User: The target is an HTH luxR-type domain-containing protein from an Acidobacteriota bacterium.

Target sequence: MQALSQREYQVAQLVASGHSNRQIAERLVISEQTVKNHVQSIFRKLAISNRVELTIRFQRVKSGRRRTIDRNGRLKRT

Starting antibody Fv, with heavy (HC) and light (LC) chains each numbered sequentially: VH: QVQLVESGPGRVKPSQTLSLTCTVSGDSISNPDYSWNWIRQPAGKELEWIGRIFAIEETNYNPSLKSRVTISVDRSKNEFSLTLNSVTAADTAVYFCGRGPLSGALPYWGQGTLVTVSS VL: AIQMTQSPSTLSASVGDRVTITCRASQDIENMLAWYQQKPGKAPKLLIYDASKLQSGVPTRFSGSGSGTEFTLTISSLQPDDFASYYCQQNFSEGTFGRGTKVEIK

The two are predicted to dock like this:
């Protein structure tokens, strides 16, 4: 798995906070297509398939808790 | 208010490993809004970004240093650390830690610590 | 890796001058470019982030512009406190710095 770039981390955090691709594009002043490209790269680099998995990863770090929904085997113990 | 303080040995012998710690107070290294960075500057030379670690523990490293560098976190101590292997005199520099927001810019820097690589 | 070409390397100027410093990125970095001021023996101070946004507490004589691959820092009327070194940094990927511009008294 490849590491996220700084721009990709920024986009990933905004996705995990519930922003739509359009909202992210407006906030970062980039095209919605560019945001879509970043989201696809993030999913590939983190070996996840959807937004829920990304949100779970950020919740684990934020709270120090690891109780989350298992989707694709990315779940860690708590 | 956030403070960043670098600590570690001021001198390291050639071929050994340089290890530094940045102690963070006033905020949590688990906050997903930030990245935690190491930067260095040899005397009279330009700034060189070494790498960063995100709250999700993903890392980015400067490609020129990637084979020798590791950045890690210790959440219980609210610290993040730099390890640089196989040092030479070229690694003598002032080392800074820094915190970057979502934009990645670094509004917060430690005061810096000089590391000298010498026999 | 993204290369940052900063120019000029040294600039001589007088108080009151308009100063312009440029950075060119080797690929599109969108607006993820920051500018720093550094004085000897001190940590760099952030001036501009996201290419054009002024950091809190930074005088308005500092401004940034550009996107994509070409970026400019402007000091509209140079003050004595502004004689320092200036660095750009791309924040798109690896956090690469430019080589710096030293602004010296003429």
């Amino acid at each position: 798995m490849q590491a996220l770039s700084q721009r990709e981390y920024q986009v990933a955090q905004l996705v995990a906070s519930g922003h739509s691709n359009r909202q992210i594009a407006e906030r970062l002043v980039i095209s919605e297509q560019t945001v879509k490209n970043h989201v696809q790269s993030i999913f590939r680099k983190l070996a996840i398939s959807n937004r829920v998995e990304l949100t779970i990863r950020f919740q684990r770090v934020k709270s120090g808790r690891r109780r989350t929904i298992d989707r694709n085997g990315r779940l860690k113990r708590t | 208010q956030v403070q960043l303080v670098e600590s570690g040995p001021g001198r390291v012998k050639p071929s050994q490993t340089l290890s530094l710690t940045c102690t963070v107070s006033g905020d949590s290294i688990s906050n997903p809004d930030y990245s935690w960075n190491w930067i260095r500057q040899p005397a009279g030379k330009e700034l060189e970004w070494i790498g960063r670690i995100f709250a999700i523990e993903e890392t980015n490293y400067n490609p020129s240093l990637k084979s020798r560098v590791t950045i890690s976190v210790d959440r219980s101590k609210n610290e993040f650390s730099l390890t640089l292997n196989s040092v030479t005199a070229a690694d003598t520099a002032v080392y800074f830690c820094g915190r970057g927001p979502l934009s990645g810019a670094l509004p917060y820097w430690g005061q810096g610590t000089l590391v000298t690589v010498s026999s | 890796a993204i290369q940052m070409t900063q120019s000029p390397s040294t600039l001589s100027a007088s108080v009151g001058d308009r100063v312009t410093i440029t950075c060119r990125a080797s690929q599109d970095i969108e607006n993820m470019l920051a500018w720093y001021q550094q004085k000897p023996g001190k940590a760099p101070k952030l001036l501009i982030y996201d290419a054009s946004k002024l950091q809190s507490g930074v005088p308005t004589r500092f401004s940034g512009s550009g996107s994509g691959t070409e970026f400019t820092l402007t000091i509209s009327s140079l003050q004595p406190d502004d004689f320092a070194s200036y660095y750009c940094q791309q924040n798109f990927s690896e956090g690469t710095f430019g080589r710096g511009t030293k602004v010296e008294i003429k």

Expert: All structures and outcomes here are computed predictions, not laboratory measurements.

User: Would LC Phe92→Val disrupt binding to the target?

Expert: Yes, predicted binding weakens. In CDR-L3, the phenylalanine lies against target Arg7 and His38 and shares a backbone hydrogen bond with Arg7. Valine gives no reliable pose, perhaps because it cannot cover that surface as a ring does.

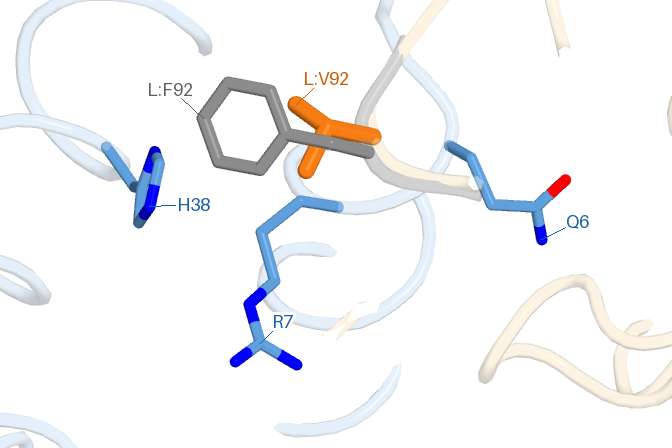
LC Phe92→Val beside target Gln6, Arg7 and His38, with the old side chain gray, the new orange and target residues blue. In every panel, a dashed line is a polar contact in that particular model; the discussion ignores those that don't recur across predictions.

User: How would binding shift with HC Ser35→Phe/Glu58→Pro/Asn60→Asp plus LC Phe92→Tyr?

Expert: Predicted binding hardly shifts, so the parent sequence stays. The binder repositions: HC Phe35 meets target Gln6 and Tyr9, while HC position 60 loses its hydrogen bond to target Leu4. Gains and losses may cancel.

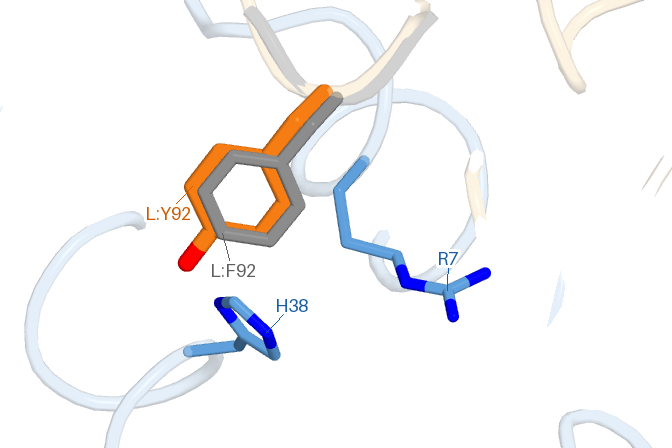
LC Phe92→Tyr beside target Arg7 and His38.

User: Does HC Arg52→Leu leave affinity intact?

Expert: Predicted affinity actually increases, and this variant becomes the parent sequence. This CDR-H2 position gives up a hydrogen bond to target Gln6 but still rests against it. Gln6 now bonds to the backbones of LC Phe92 and Ser93 instead of HC Leu102. The smaller, uncharged leucine may let it settle against CDR-L3.

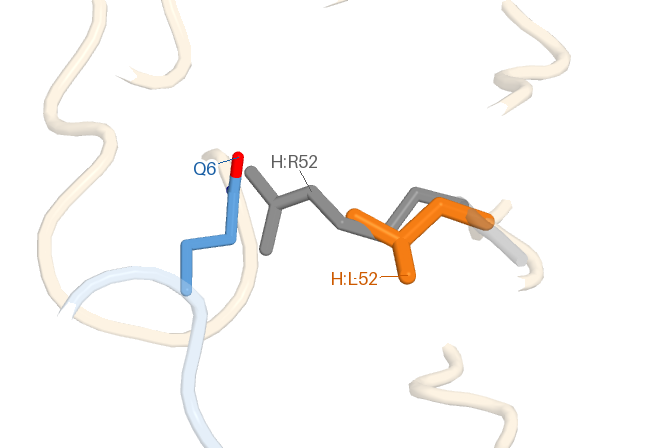
HC Arg52→Leu beside target Gln6.

User: Imagine a variant differing only by LC Phe92→Tyr/Ser93→Gly. How would its affinity compare?

Expert: Expected affinity is comparable, and neither mutation is kept. Tyrosine preserves the ring contacts with target Arg7 and His38, and the bond from LC position 93 to target Gln6 uses backbone, which glycine also supplies.

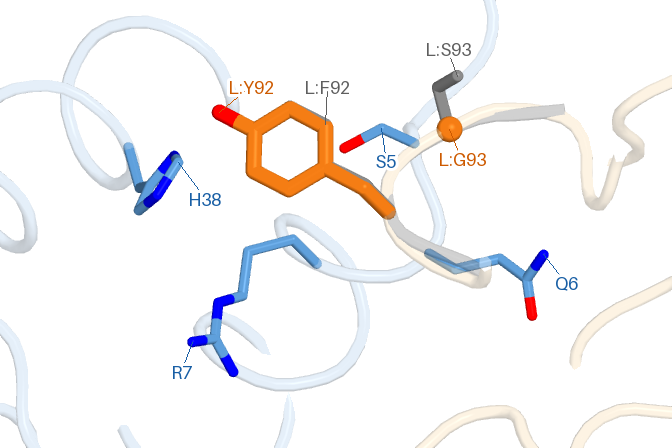
LC Phe92→Tyr/Ser93→Gly beside target Ser5, Gln6, Arg7 and His38.

User: Does HC Phe54→Lys/Leu102→Gly give the target a stronger partner?

Expert: No, a far weaker one is predicted, with no dependable pose. HC Phe54 covers target Leu4, Gln6 and Tyr9, while HC Leu102 meets Gln10 and Gln13 along the target helix. Stripping away this nonpolar packing probably hurts, though the two effects cannot be separated.

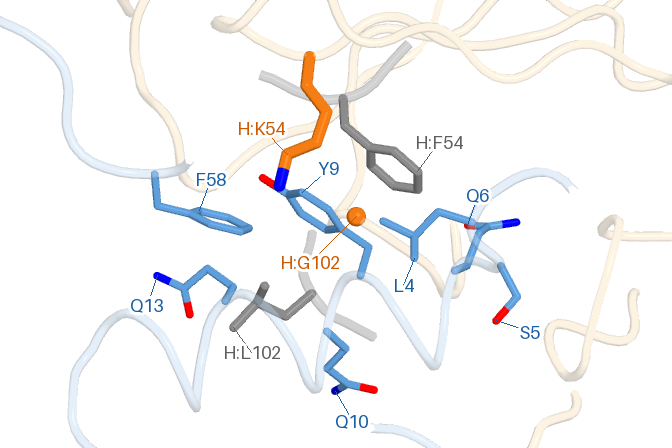
HC Phe54→Lys/Leu102→Gly laid onto the parent pose, near target Leu4, Gln6, Tyr9, Gln10 and Gln13.

User: Does HC Pro32→Ser/Glu58→Asp/Ser103→Lys plus LC Asn91→Phe reduce affinity?

Expert: Yes, modelled affinity falls sharply, and placement becomes uncertain. HC Pro32 contacts target Tyr9 and Phe58, and HC Glu58 forms a salt bridge with target Arg57. Disturbing these, or adding bulk near the target helix, could be responsible.

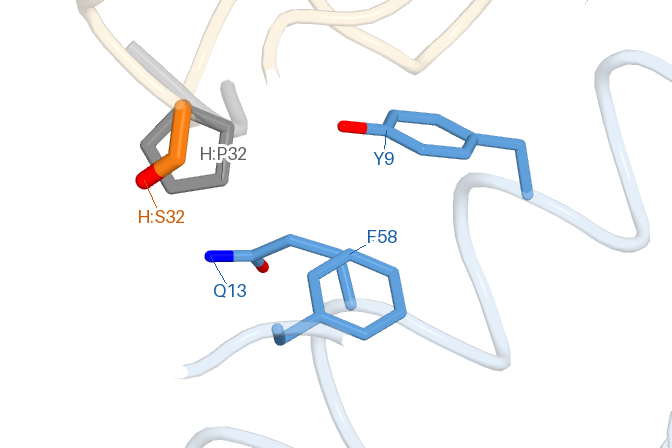
HC Pro32→Ser laid onto the parent pose, near target Tyr9, Gln13 and Phe58.

User: Would HC Leu52→Phe/Ala55→Gly plus LC Ser93→Pro/Gly95→Tyr disrupt binding?

Expert: Yes, predicted binding is severely disrupted, leaving no trustworthy pose. HC Leu52, LC Ser93 and LC Gly95 all border target Gln6. New rings may crowd it, and proline may distort the backbone that bonds to it.

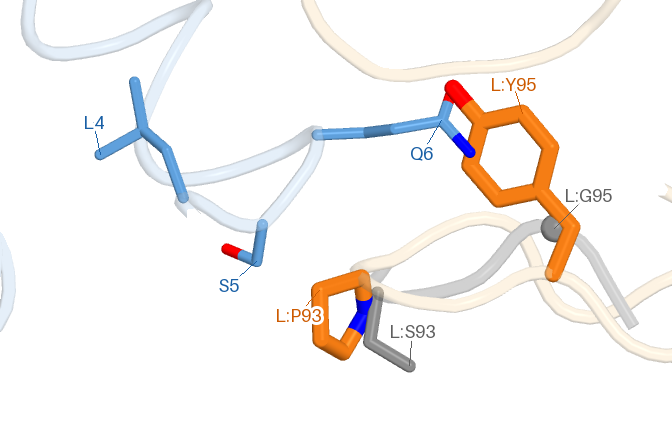
LC Ser93→Pro/Gly95→Tyr laid onto the parent pose, near target Leu4, Ser5 and Gln6.

User: How would binding shift if the binder took on HC Ser103→Gly?

Expert: No real shift is expected, so serine stays. It only grazes target Gln10. With glycine the binder moves, HC Leu102 gaining contact with target Tyr9 as HC Pro32 releases target Tyr9 and Phe58.

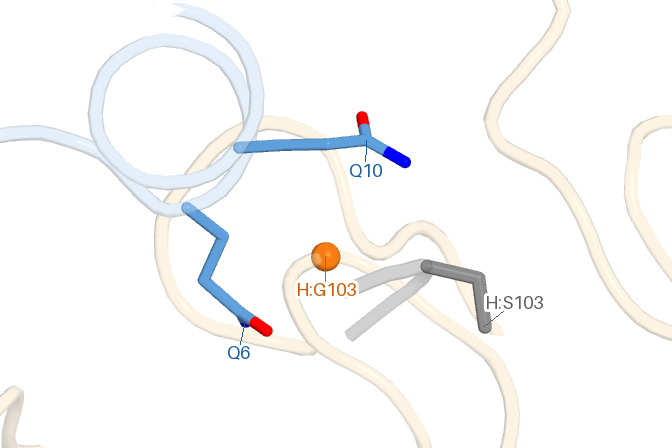
HC Ser103→Gly beside target Gln6 and Gln10.

User: Does HC Tyr34→Phe plus LC Glu30→Pro/Asn91→His/Phe92→Tyr leave affinity intact?

Expert: No, computed affinity drops steeply, and the pose is unresolved. LC Glu30 pairs with the positive charge of target Arg7 and hydrogen-bonds to target His38. Proline can do neither, making it a plausible but unproven cause.

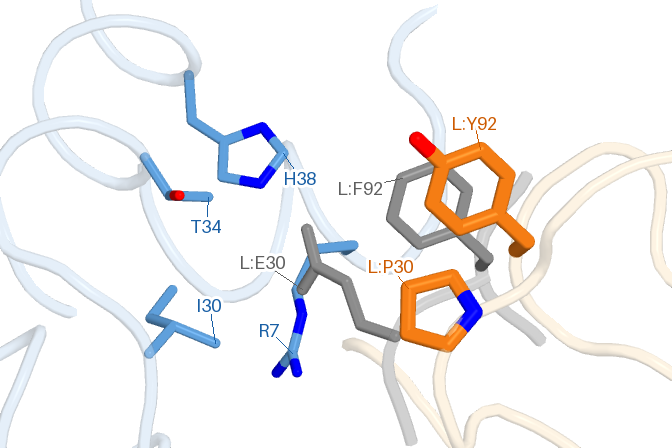
LC Glu30→Pro/Phe92→Tyr beside target Arg7, Ile30, Thr34 and His38.

User: Imagine the parent sequence with only HC Pro32→Phe/Ile56→Gln changed. How would affinity compare?

Expert: Predicted affinity is roughly unchanged, and the pair is dropped. HC Phe32 reaches target Arg60 and Lys62, while HC Gln56 trades packing for hydrogen bonds to target Tyr9 and Gln13. HC Asp33 loses its own bond to Gln13, suggesting an even exchange.

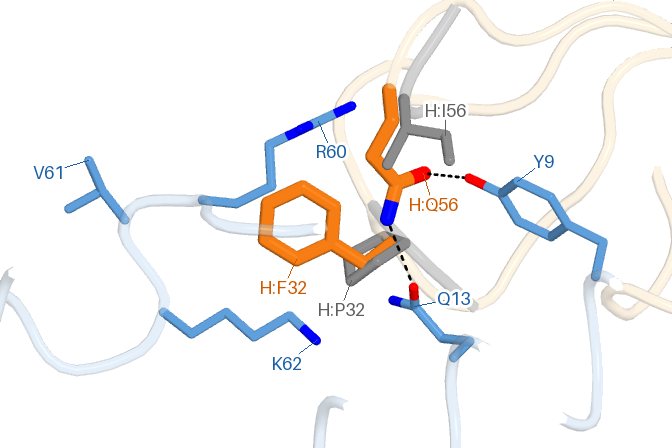
HC Pro32→Phe/Ile56→Gln, with the old binder laid onto the new pose, near target Tyr9, Gln13, Arg60 and Lys62.

User: Does HC Pro32→Leu/Glu58→Gln/Ser103→Asn plus LC Phe92→Tyr make a stronger partner?

Expert: Yes, a stronger one is predicted, and all four mutations enter the parent sequence. HC Leu32 in CDR-H1 spans target Phe58, Val61 and Lys62, whose hydrocarbon portions suit leucine. HC Gln58 gives up the salt bridge to target Arg57 but nestles against target Ala3 and Leu4, bonding to the latter's backbone. Contacts change less at the other two sites, though no mutation can be credited alone.

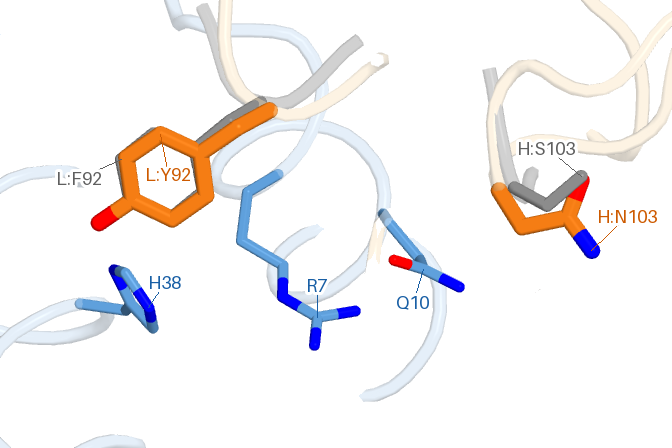
LC Phe92→Tyr and HC Ser103→Asn beside target Arg7, Gln10 and His38.

User: Does HC Leu52→Val plus LC Met32→Ile/Ser93→Thr/Glu94→Thr reduce affinity?

Expert: Yes, predicted affinity decreases greatly. The shorter HC Val52 scarcely reaches target Gln6, which loses hydrogen bonds to HC Asn60 and LC position 94 while gaining one to LC Thr93. LC Ile32 still meets target Arg7, so a looser fit around Gln6 seems the likelier cause.

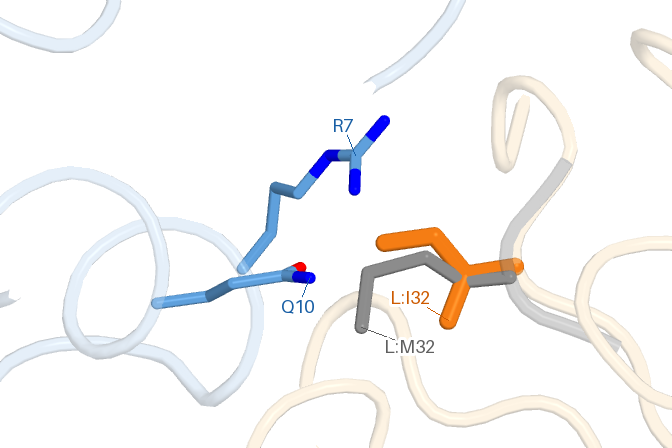
LC Met32→Ile beside target Arg7 and Gln10.

User: Would HC Pro101→Glu plus LC Asn91→Pro disrupt binding?

Expert: No, it enhances modelled binding, and both mutations carry forward. LC Pro91 gains a backbone hydrogen bond to target Gln6, which releases HC Asn60 and LC Glu94. The backbone of HC Leu32 also bonds to target Tyr9. Proline may hold CDR-L3 in a useful shape. HC position 101 has no lasting target contact either way, so any contribution is presumably indirect.

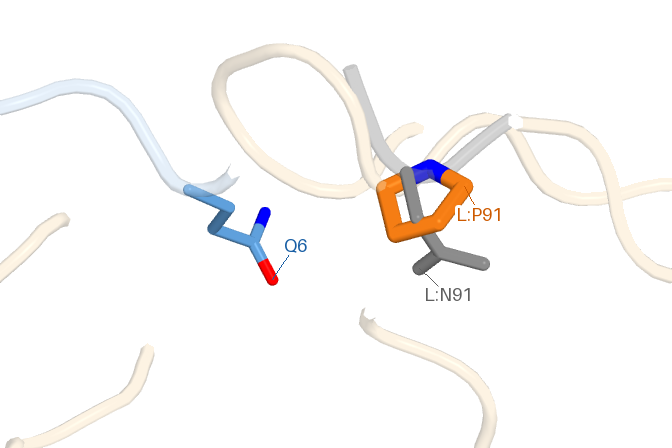
LC Asn91→Pro beside target Gln6.

User: How would binding shift with HC Leu32→Ser plus LC Gly95→Ala?

Expert: It is predicted to stay level, so the parent sequence stands. Serine loses the packing against target Phe58, Val61 and Lys62 but hydrogen-bonds to target Gln13, which may compensate.

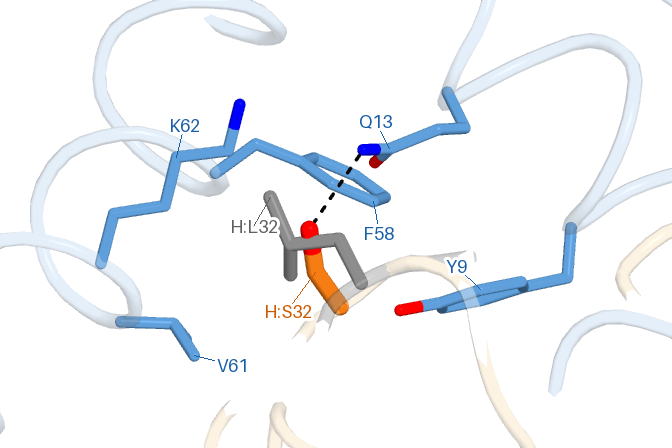
HC Leu32→Ser beside target Tyr9, Gln13, Phe58, Val61 and Lys62.

User: Does LC Ser93→Tyr leave affinity intact?

Expert: Yes, expected affinity is intact, though the mutation is not adopted. Both residues merely brush target Ser5 and Gln6, so the ring adds little contact.

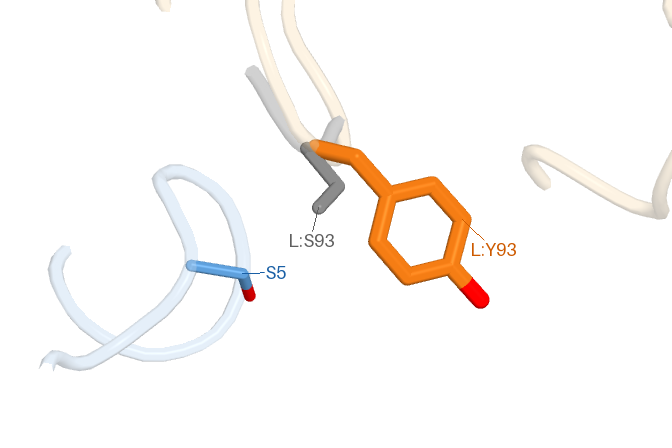
LC Ser93→Tyr beside target Ser5.

User: Imagine a variant differing only by HC Leu102→Phe plus LC Asn31→Asp. How would it compare?

Expert: Its predicted affinity is lower. In CDR-H3, phenylalanine keeps contact with target Gln10, Gln13 and Leu14 but loses Tyr9. LC Asp31 forms a salt bridge with target Arg7 but loses the bond to the backbone of target Leu28, perhaps because aspartate lacks asparagine's hydrogen-bond donor. Either loss could matter.

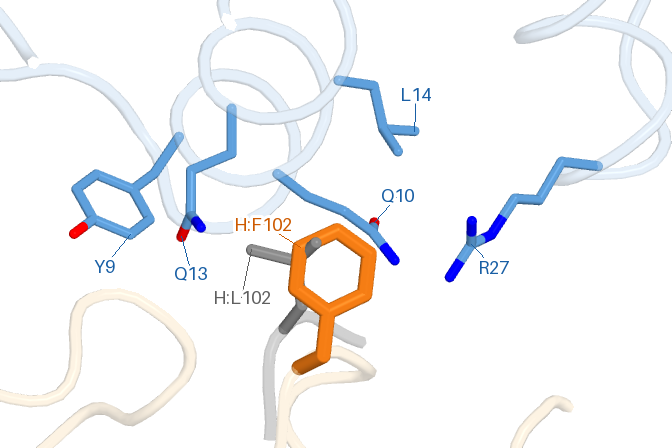
HC Leu102→Phe beside target Tyr9, Gln10, Gln13 and Leu14.

User: Does HC Leu52→Arg/Asn103→Ser plus LC Ser52→Thr/Gly95→Ser give the target a stronger partner?

Expert: No, a much weaker one is predicted, without a credible pose. Restoring the long, charged arginine may crowd target Gln6, consistent with leucine's earlier advantage, although the other mutations could contribute.

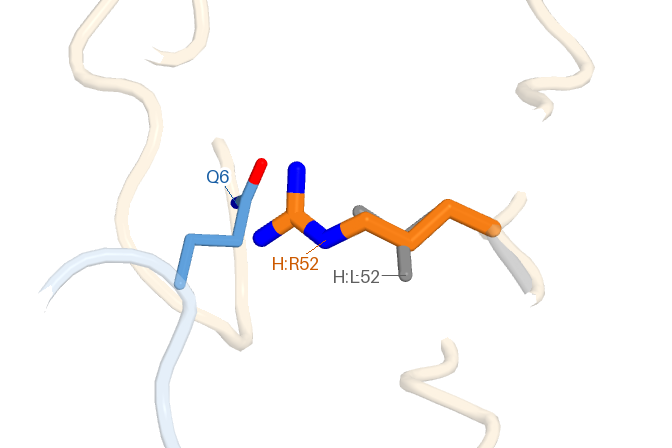
HC Leu52→Arg laid onto the parent pose, near target Gln6.

User: Does HC Leu32→Arg/Ile56→Leu plus LC Pro91→Val/Ser93→Val reduce affinity?

Expert: No, computed affinity seems steady, and the parent sequence remains. HC Arg32 hydrogen-bonds to the backbones of target Phe58 and Gln59, possibly offsetting the loss of target Tyr9 and Val61 contacts at HC position 56. Target Gln6 bonds to the backbone of LC Glu94 instead of LC position 91.

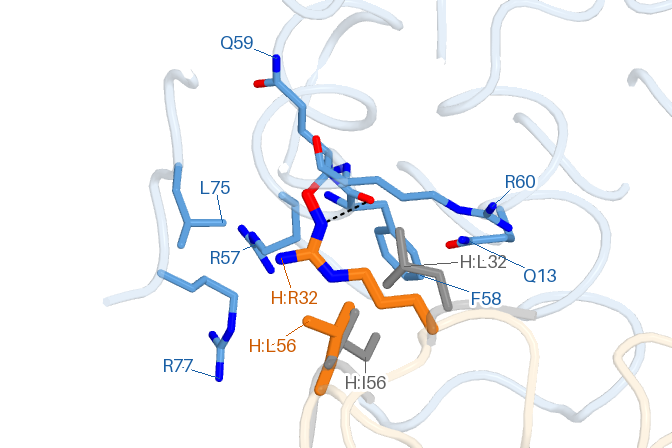
HC Leu32→Arg/Ile56→Leu beside target Gln13, Arg57, Phe58 and Gln59.

User: Which design is best overall, and what does this target want from a binder?

Expert: The best carries HC Pro32→Leu/Arg52→Leu/Glu58→Gln/Pro101→Glu/Ser103→Asn and LC Asn91→Pro/Phe92→Tyr. It is predicted to bind far better than the start, with a confidently modelled interface.

Final sequence: VH: QVQLVESGPGRVKPSQTLSLTCTVSGDSISNLDYSWNWIRQPAGKELEWIGLIFAIEQTNYNPSLKSRVTISVDRSKNEFSLTLNSVTAADTAVYFCGRGELNGALPYWGQGTLVTVSS VL: AIQMTQSPSTLSASVGDRVTITCRASQDIENMLAWYQQKPGKAPKLLIYDASKLQSGVPTRFSGSGSGTEFTLTISSLQPDDFASYYCQQPYSEGTFGRGTKVEIK

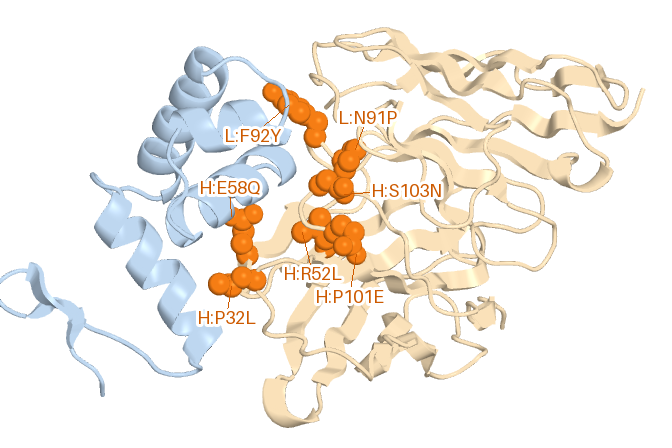
The final complex, with the target pale blue, the binder pale orange and side chains that differ from the start as orange spheres.

The predictions favor a close fit around target Gln6 and Arg7. Gln6 suits a medium nonpolar neighbor, HC Leu52, the only gain traced to a single mutation, along with backbone hydrogen bonds from CDR-L3. Arg7 suits acidic LC Glu30, the neutral amide of LC Asn31 and an aromatic ring, phenylalanine or tyrosine, at LC position 92.

Along the same target helix, they favor hydrophobic HC Phe54 and Leu102, while the amides of HC Gln58 and Asn60 hold the backbone of target Leu4. HC positions 32 and 56, near target Phe58, accept either packing or hydrogen-bonding side chains.

They argue against valine at LC position 92 and arginine at HC position 52. Less certainly, because the mutations come in groups, they also discourage crowding target Gln6, removing the charge of LC Glu30, and giving up the packing of HC Phe54 and Leu102.